Mutational analysis of an antibody Fv designed against FlbT

A glutamate at the end of a helix, next to a tyrosine and a patch of leucines, distinguishes the site addressed here on the bacterial flagellar biosynthesis repressor FlbT. All structures and binding effects are computed predictions, not experimental measurements.

Target sequence: MPLKVRLKPSEKIVINGAVVTAGDSGATLVLHNKAALLRAKDIMQESDANTPAKRIYFMIMLMYLDPESKQDYMDRYMEFMMDMMSAVQLPPIKKSLSLIHLDVANGDLYRALKTCRAVMKLESELLEYEQTDVETKETAS

Starting Fv: VH: QVQLVQSGAEVKKPGSSVKVSCKASGGPFIYSIFIWVRQAPGQGLEWMGRILQFDGSTNYAQKFQGRVTITADKSTTTAYMELSSLRSEDTAVYYCARLVLLPGGRVSMDWGQGTLVTVSS VL: DIQMTQSPSTLSASVGDRVTITCRASQSIKNYLAWYQQKPGKAPKLLIYKASNLQSGVPSRFSGSGSGTEFTLTISSLQPDDFATYYCQQNYRGTYTFGQGTKLEIK

Here is the predicted structure of the unmutated complex.
Amino acid sequence: MPLKVRLKPSEKIVINGAVVTAGDSGATLVLHNKAALLRAKDIMQESDANTPAKRIYFMIMLMYLDPESKQDYMDRYMEFMMDMMSAVQLPPIKKSLSLIHLDVANGDLYRALKTCRAVMKLESELLEYEQTDVETKETAS
Amino acid sequence: QVQLVQSGAEVKKPGSSVKVSCKASGGPFIYSIFIWVRQAPGQGLEWMGRILQFDGSTNYAQKFQGRVTITADKSTTTAYMELSSLRSEDTAVYYCARLVLLPGGRVSMDWGQGTLVTVSS
Amino acid sequence: DIQMTQSPSTLSASVGDRVTITCRASQSIKNYLAWYQQKPGKAPKLLIYKASNLQSGVPSRFSGSGSGTEFTLTISSLQPDDFATYYCQQNYRGTYTFGQGTKLEIK
């Protein structure tokens, strides 16, 4: 099935390493073949991978965007996933981690990233107790 | 539910250090915070510092900055507080608490039984 | 560090009374305020988190309100078990300073 991707006006996306920007009216792209794509807002910087779920996301993102180094990223992903699974006591997060791992094992890295973003949202809600987001720490220092 | 067991009472001389342990029962909880609080005889609660479980990062109360070190051992679910350069005014009951973070901004909180540290010449 | 100031320092009241304890922060802490109860010789017990949310297992006669710099703890009908010392504590941006405490005594 072709993948349809709707872009808002001036929205950016990465497709197979190329940065594409929609025009002033937006765009709908139809991808007829498999491609590595992420919206710019879904690309994580290494410095932002500072929580358990974000570290997992970052490794999956690197496997997706740079398949030539996949084995090295896979080894680090496995470490982070094993560590998180052993220490998380929240059933909804454990279930989501299992689904992420199944998708990674089956090579569906795009779907794994989508599920991992949901885990990161739940994680952010937990960590709101201290307001430990990166912007807050940067302001304080 | 979760019990925290602290190390036993200690008697210390001025100028020395003390290290109090705090062991949580049950497994590790990656989304948890250990805080350390003390209470001098007849006085109120005084926050000393905290450590985040998932990255080991610490914040200390300004009063104790430079004298307090808080650490955690992920493998044994034990947190530690070390206070150096002890003075008689450091005589207090030292408490640890663990806050397990839950959805909706909720917390599950458990306290240790307290550790009396007496500093006398 | 954020300073927390409670009033009154001591409160005398009778069973059945409605009591109110106030807590003021030296800067805005939004709603990151907790209330604790402590009885002699025991560790503190969490009553209220995020200014107004009742902790599981705490009787409904306890309630909290406020935001920013001004907060209150209310006990609607005082019971014998409620005679204790009460503390507010901010948990804004990774620090956990306490108020000086309010001792609630039987009249």

Numbering is sequential along each chain and follows no antibody scheme. Initially, target Glu130 meets heavy-chain Ile33 and Arg50 and light-chain Tyr96, while target Tyr129 lies between CDR-H3 and the light chain. CDR-H1 covers target Pro52, Ala87 and Glu123. Each mutant is compared with the incumbent, the best design so far.

Light-chain Y96R underperforms in silico by a wide margin. The original CDR-L3 tyrosine rests against target Tyr129 and hydrogen-bonds to Glu130. Arginine could in principle pair with the glutamate, but the mutant cannot be placed reliably, suggesting that it does not replace the ring in this background.

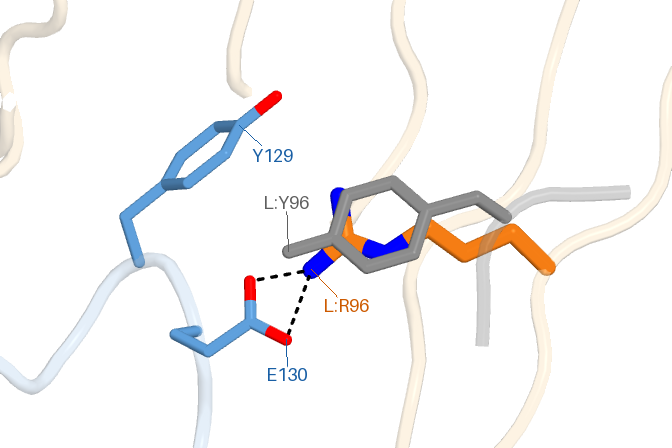
Light-chain Y96R beside target Tyr129 and Glu130, with the old side chain gray, the new one orange and target residues blue. Here and below, any dashes link polar atoms that lie close in one sampled model; the text follows the consensus of the predictions, so the two can differ.

For light-chain Y32S+G94Y+Y96R, the predicted effect is strongly negative. Both replaced tyrosines contact target Tyr129, and a bulky ring arrives where glycine only grazes Glu130. No dependable binding mode emerges, and since Y96R alone does similar damage, the other mutations cannot be judged.

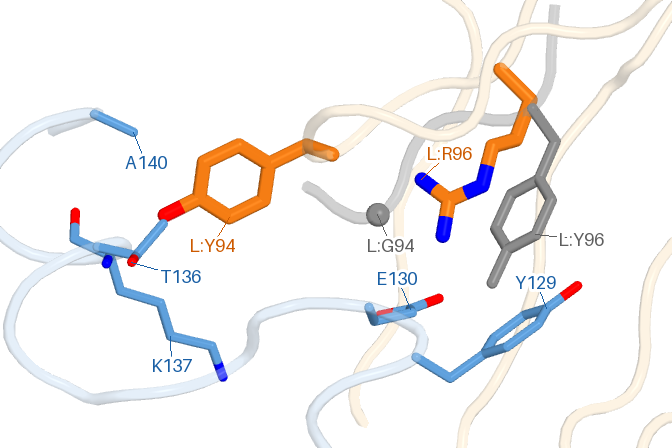
Light-chain Y96R and G94Y, overlaid on the incumbent's pose, near target Tyr129, Glu130 and Thr136.

Heavy-chain R50S+L52P ranks far worse. In CDR-H2, Arg50 forms a salt bridge with target Glu130, which Leu52 just reaches. The mutant's position is uncertain; loss of the charge pair is a plausible cause, although proline may also distort the backbone.

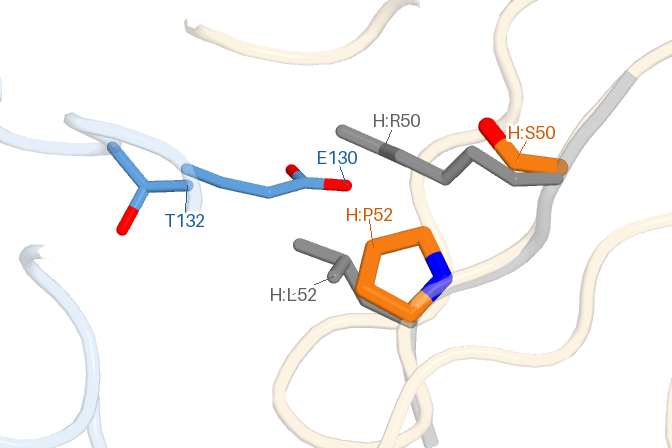
Heavy-chain R50S+L52P, overlaid on the incumbent's pose, near target Glu130 and Thr132.

Heavy-chain I30V+Y31N+F54P is strongly disfavored by the calculation. In CDR-H1, Ile30 lies against target Pro52, Ala87 and Val88, while Tyr31 sits among Pro52, Met84, Val88 and Leu126 and hydrogen-bonds to Glu123. Phe54 of CDR-H2 covers target Thr51, Pro52 and Leu127. The smaller replacements probably leave this largely nonpolar surface underfilled, but no reliable complex is available to confirm it.

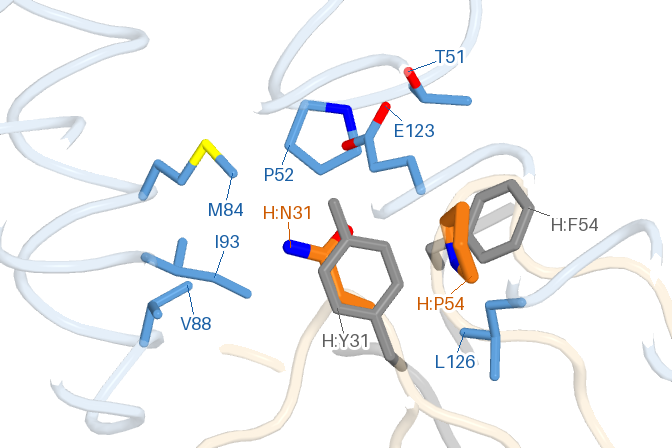
Heavy-chain Y31N and F54P with target Pro52, Met84, Glu123 and Leu126.

With heavy-chain F29N+F54I, the modelled interface deteriorates. The pose shifts: position 29 trades contact with target Gln89 for Leu90 and a backbone hydrogen bond to Ala87, while position 54 leaves Thr51 and Leu127 for Glu123. Heavy-chain Pro28 gains a backbone bond to target Gln89, but heavy-chain Tyr31, Leu101 and Pro103 separate from target Pro52, Leu127 and Leu90, respectively. These hydrophobic losses may outweigh the gains.

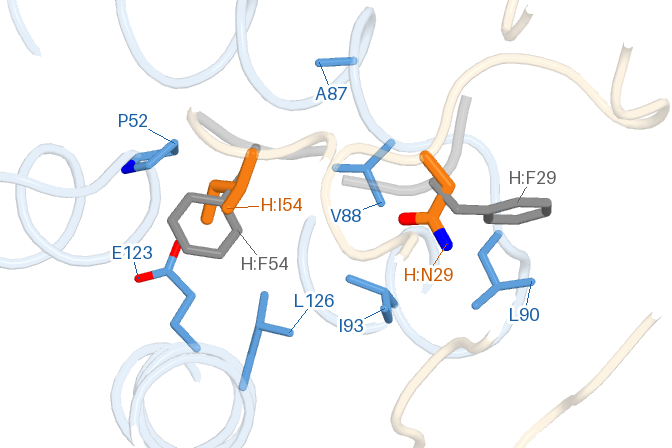
Heavy-chain F29N+F54I, with the old binder superposed on the new pose, near target Pro52, Ala87, Leu90 and Glu123.

Heavy-chain I33Q ranks much worse on its own. The CDR-H1 isoleucine presses against target Glu130, and the mutant has no trustworthy placement. A compact, branched side chain may support the glutamate better than a polar amide, despite the amide's ability to form hydrogen bonds.

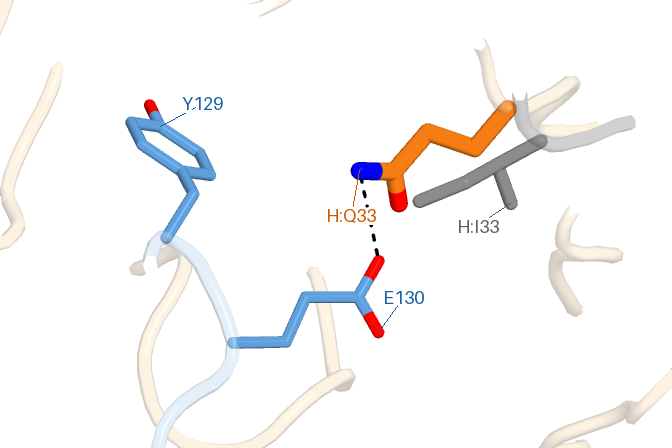
Heavy-chain I33Q beside target Tyr129 and Glu130.

The predicted effect of heavy-chain Y31H+G105I is sharply negative. Histidine is shorter and more polar than tyrosine, so it may fail to reach target Glu123 or fill the space by Met84. Isoleucine adds bulk where CDR-H3 skims target Tyr129. With the geometry unresolved, either mutation could be responsible.

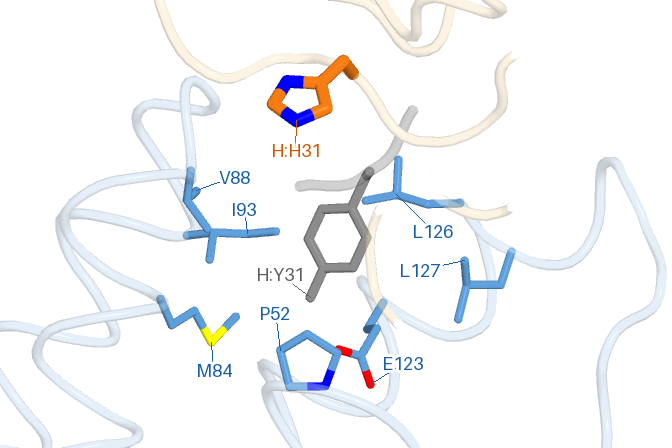
Heavy-chain Y31H, overlaid on the incumbent's pose, among target Met84, Val88, Glu123 and Leu126.

Heavy-chain P28N+I30F underperforms badly in silico. Both original residues touch target Ala87, and Ile30 also bonds to it backbone to backbone. Removing a rigid proline and adding a large ring could disturb this close approach, though the mutant cannot be positioned with confidence.

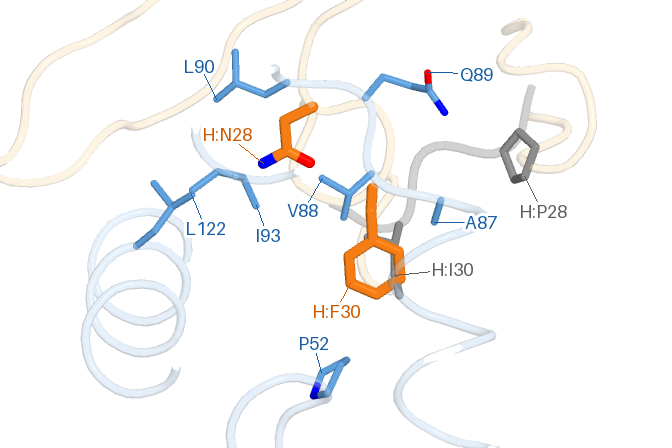
Heavy-chain P28N+I30F near target Pro52, Ala87, Val88 and Gln89.

Heavy-chain L52I+F54T with light-chain Y32K is heavily disfavored by the calculation. Position 52 remains marginal, and Thr54 keeps target Thr51 and Leu127 but loses Pro52, as does heavy-chain Tyr31. Light-chain Lys32 exchanges ring contact with target Tyr129 for a hydrogen bond to its backbone and contact with Gln131; light-chain Tyr96 also leaves Tyr129. Thinner coverage of target Pro52 and Tyr129 may explain the result.

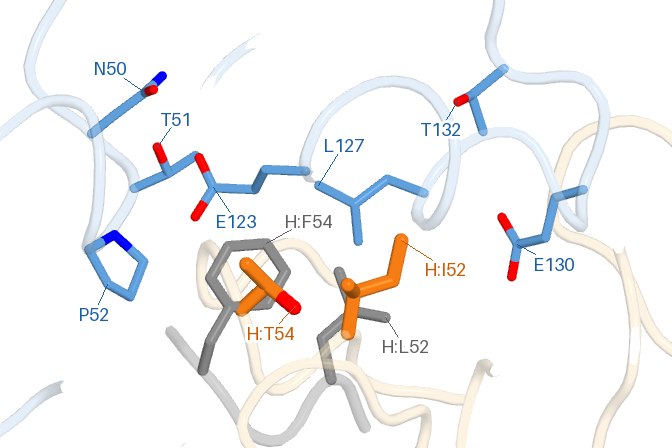
Heavy-chain L52I+F54T with target Thr51, Pro52, Leu127 and Glu130.

Combining heavy-chain L101I+P103L with light-chain N91L gives a mutant that ranks far worse. In CDR-H3, Leu101 spans target Leu126, Leu127 and Tyr129, and Pro103 meets Leu90 and Leu126. Light-chain Asn91 hydrogen-bonds to the backbone of target Tyr129, which a leucine side chain cannot do. No credible complex results, perhaps because of that loss or an altered loop shape.

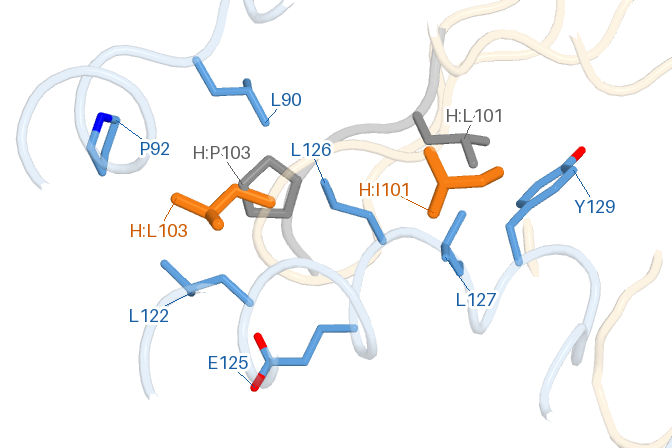
Heavy-chain L101I+P103L, overlaid on the incumbent's pose, near target Leu90, Leu126, Leu127 and Tyr129.

Heavy-chain I33N with light-chain R93F has a large negative predicted effect. Ile33 abuts target Glu130, whereas Arg93 only brushes it. The new contacts are uncertain, but the outcome resembles that of I33Q and is consistent with an amide being unsuitable there.

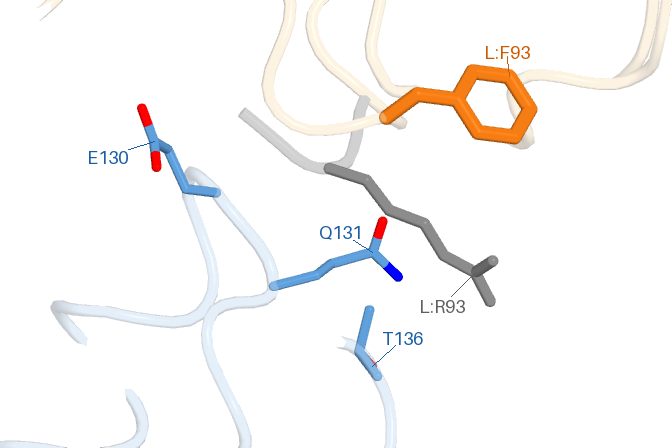
Light-chain R93F, overlaid on the incumbent's pose, near target Glu130, Gln131 and Thr136.

Heavy-chain V107I with light-chain R93N+Y96R underperforms severely in silico. The mutations enlarge a CDR-H3 residue adjoining target Tyr129 and relocate a positive charge near Glu130. No reliable arrangement is found, and Y96R alone could account for the decline.

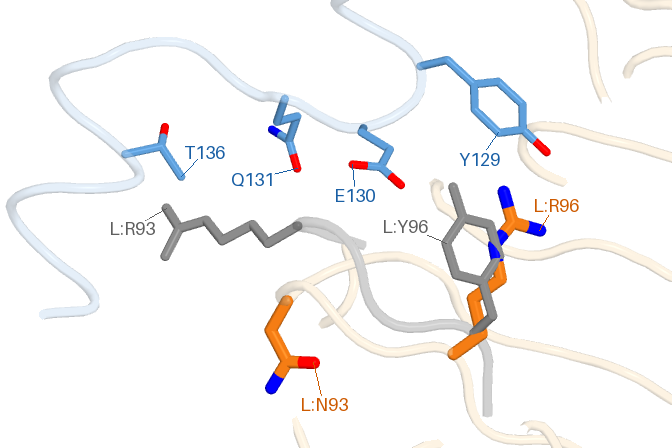
Light-chain R93N+Y96R, overlaid on the incumbent's pose, near target Tyr129, Glu130 and Gln131.

Heavy-chain F29N with light-chain Y32K outperforms the starting design in silico and becomes the incumbent. Asn29 keeps contact with target Gln89, and neighboring heavy-chain Pro28 gains a hydrogen bond to that residue through its backbone. Lys32 in CDR-L1 leaves target Tyr129 and bonds to the backbone of Glu128. Polar side chains plausibly suit these polar partners. Both mutations appear earlier in disfavored mutants, so their companions evidently matter, and neither can be credited alone.

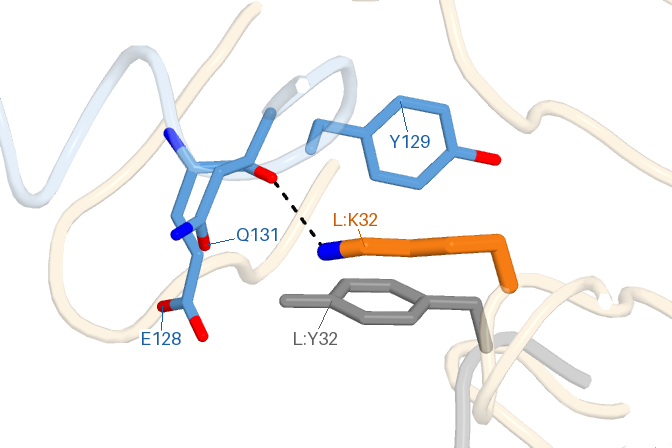
Light-chain Y32K beside target Glu128, Tyr129 and Gln131.

The modelled interface deteriorates greatly with heavy-chain I30N+F54N. Asn30 retains target Pro52 and the backbone bond to Ala87 but no longer nestles against that alanine. Asn54 scarcely reaches target Thr51, Pro52 and Leu127, which phenylalanine covers, and heavy-chain Tyr31 loses target Met84. Amides appear poorly matched to this mostly hydrophobic patch.

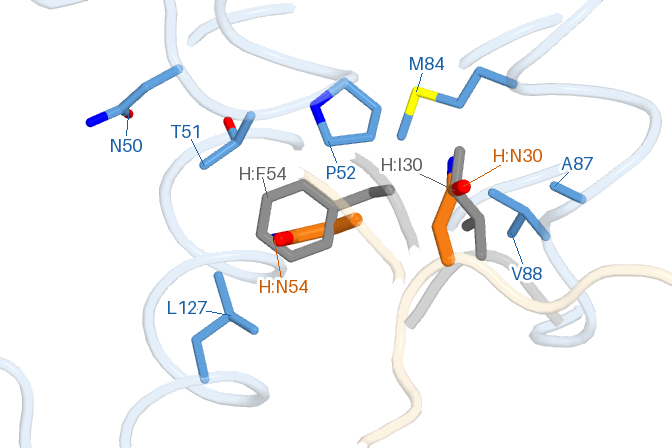
Heavy-chain I30N+F54N with target Thr51, Pro52, Ala87 and Leu127.

Heavy-chain D55Q is favored by the calculation and is carried forward. This CDR-H2 position loses its charge and moves from glancing contact with target Asn50 and Arg55 to equally light contact with Leu127 and Val134. Elsewhere, heavy-chain Pro28 and Asn29 form backbone-to-backbone bonds with target Gln89 and Ala87, while heavy-chain Asn29 and Tyr31 lose target Gln89 and Leu126, respectively. The glutamine's own contacts do not explain the gain.

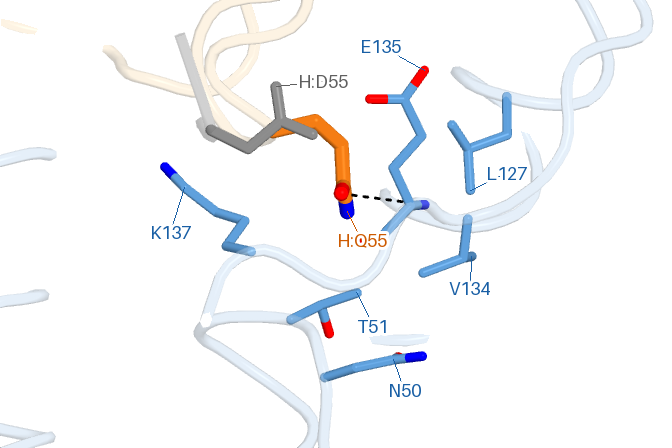
Heavy-chain D55Q, with the old binder superposed on the new pose, near target Asn50, Leu127 and Val134.

Heavy-chain F54A with light-chain R93K+Y96R ranks better and replaces the incumbent. The pose shifts, and Ala54 keeps target Leu127 while exchanging Thr51, Glu123 and Leu126 for Pro52. Lys93 gives up a backbone bond to target Glu130 and close contact with Gln131, but Arg96 forms a salt bridge to Glu130 in place of tyrosine's hydrogen bond. The CDR-H1 contact changes seen with D55Q reverse. Y96R, very damaging in the starting design, may be accommodated by the shifted pose or the accumulated mutations; its own contribution is not isolated.

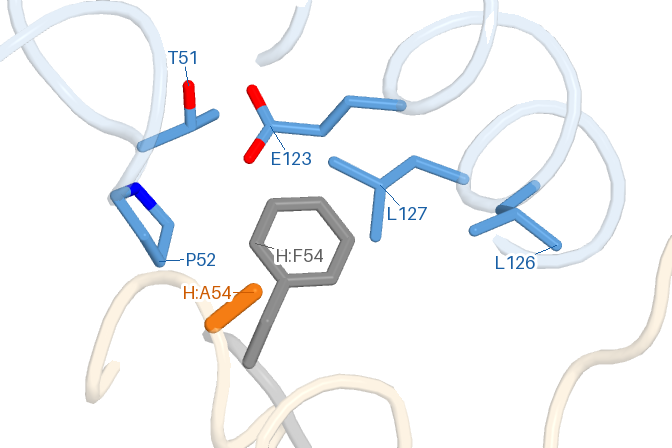
Heavy-chain F54A with target Thr51, Pro52, Glu123, Leu126 and Leu127.

This mutant is the best overall and ranks far better than the start, carrying heavy-chain F29N+F54A+D55Q and light-chain Y32K+R93K+Y96R.

Final Fv: VH: QVQLVQSGAEVKKPGSSVKVSCKASGGPNIYSIFIWVRQAPGQGLEWMGRILQAQGSTNYAQKFQGRVTITADKSTTTAYMELSSLRSEDTAVYYCARLVLLPGGRVSMDWGQGTLVTVSS VL: DIQMTQSPSTLSASVGDRVTITCRASQSIKNKLAWYQQKPGKAPKLLIYKASNLQSGVPSRFSGSGSGTEFTLTISSLQPDDFATYYCQQNYKGTRTFGQGTKLEIK

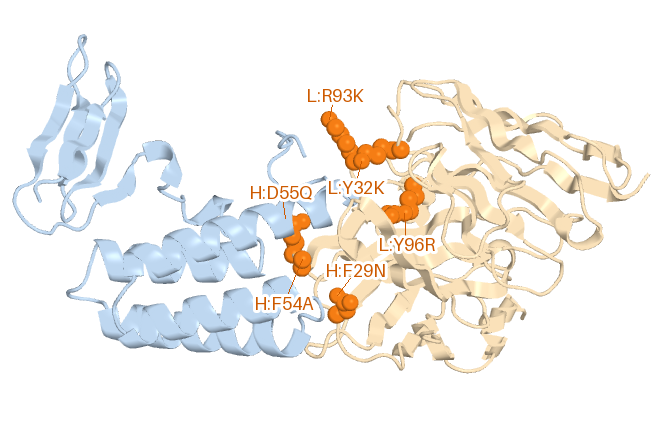
The final complex, with the target pale blue, the binder pale orange and side chains that differ from the start as orange spheres.

The predictions favor a binder that meets target Glu130 with positive charge, from heavy-chain Arg50 and light-chain Arg96, flanked by aliphatic heavy-chain Ile33 and Leu52. Target Tyr129 and the nearby leucines take nonpolar heavy-chain Leu99, Leu101, Pro103 and Val107, with light-chain Tyr49, Lys50 and Asn91 also lining the tyrosine. In CDR-H1, the favored designs keep Ile30 against target Ala87 and Tyr31 bonded to target Glu123. Polar residues are accepted at heavy-chain 29 and 55 and light-chain 32, and heavy-chain 54 can be as small as alanine.

The calculation disfavors amides at heavy-chain 33, paired asparagines at heavy-chain 30 and 54, and the tested combinations that replace heavy-chain Tyr31 or Arg50 or alter CDR-H3. Arginine at light-chain 96 is favored only in the final combination, so a charge that complements the target still has to be assessed together with its surroundings.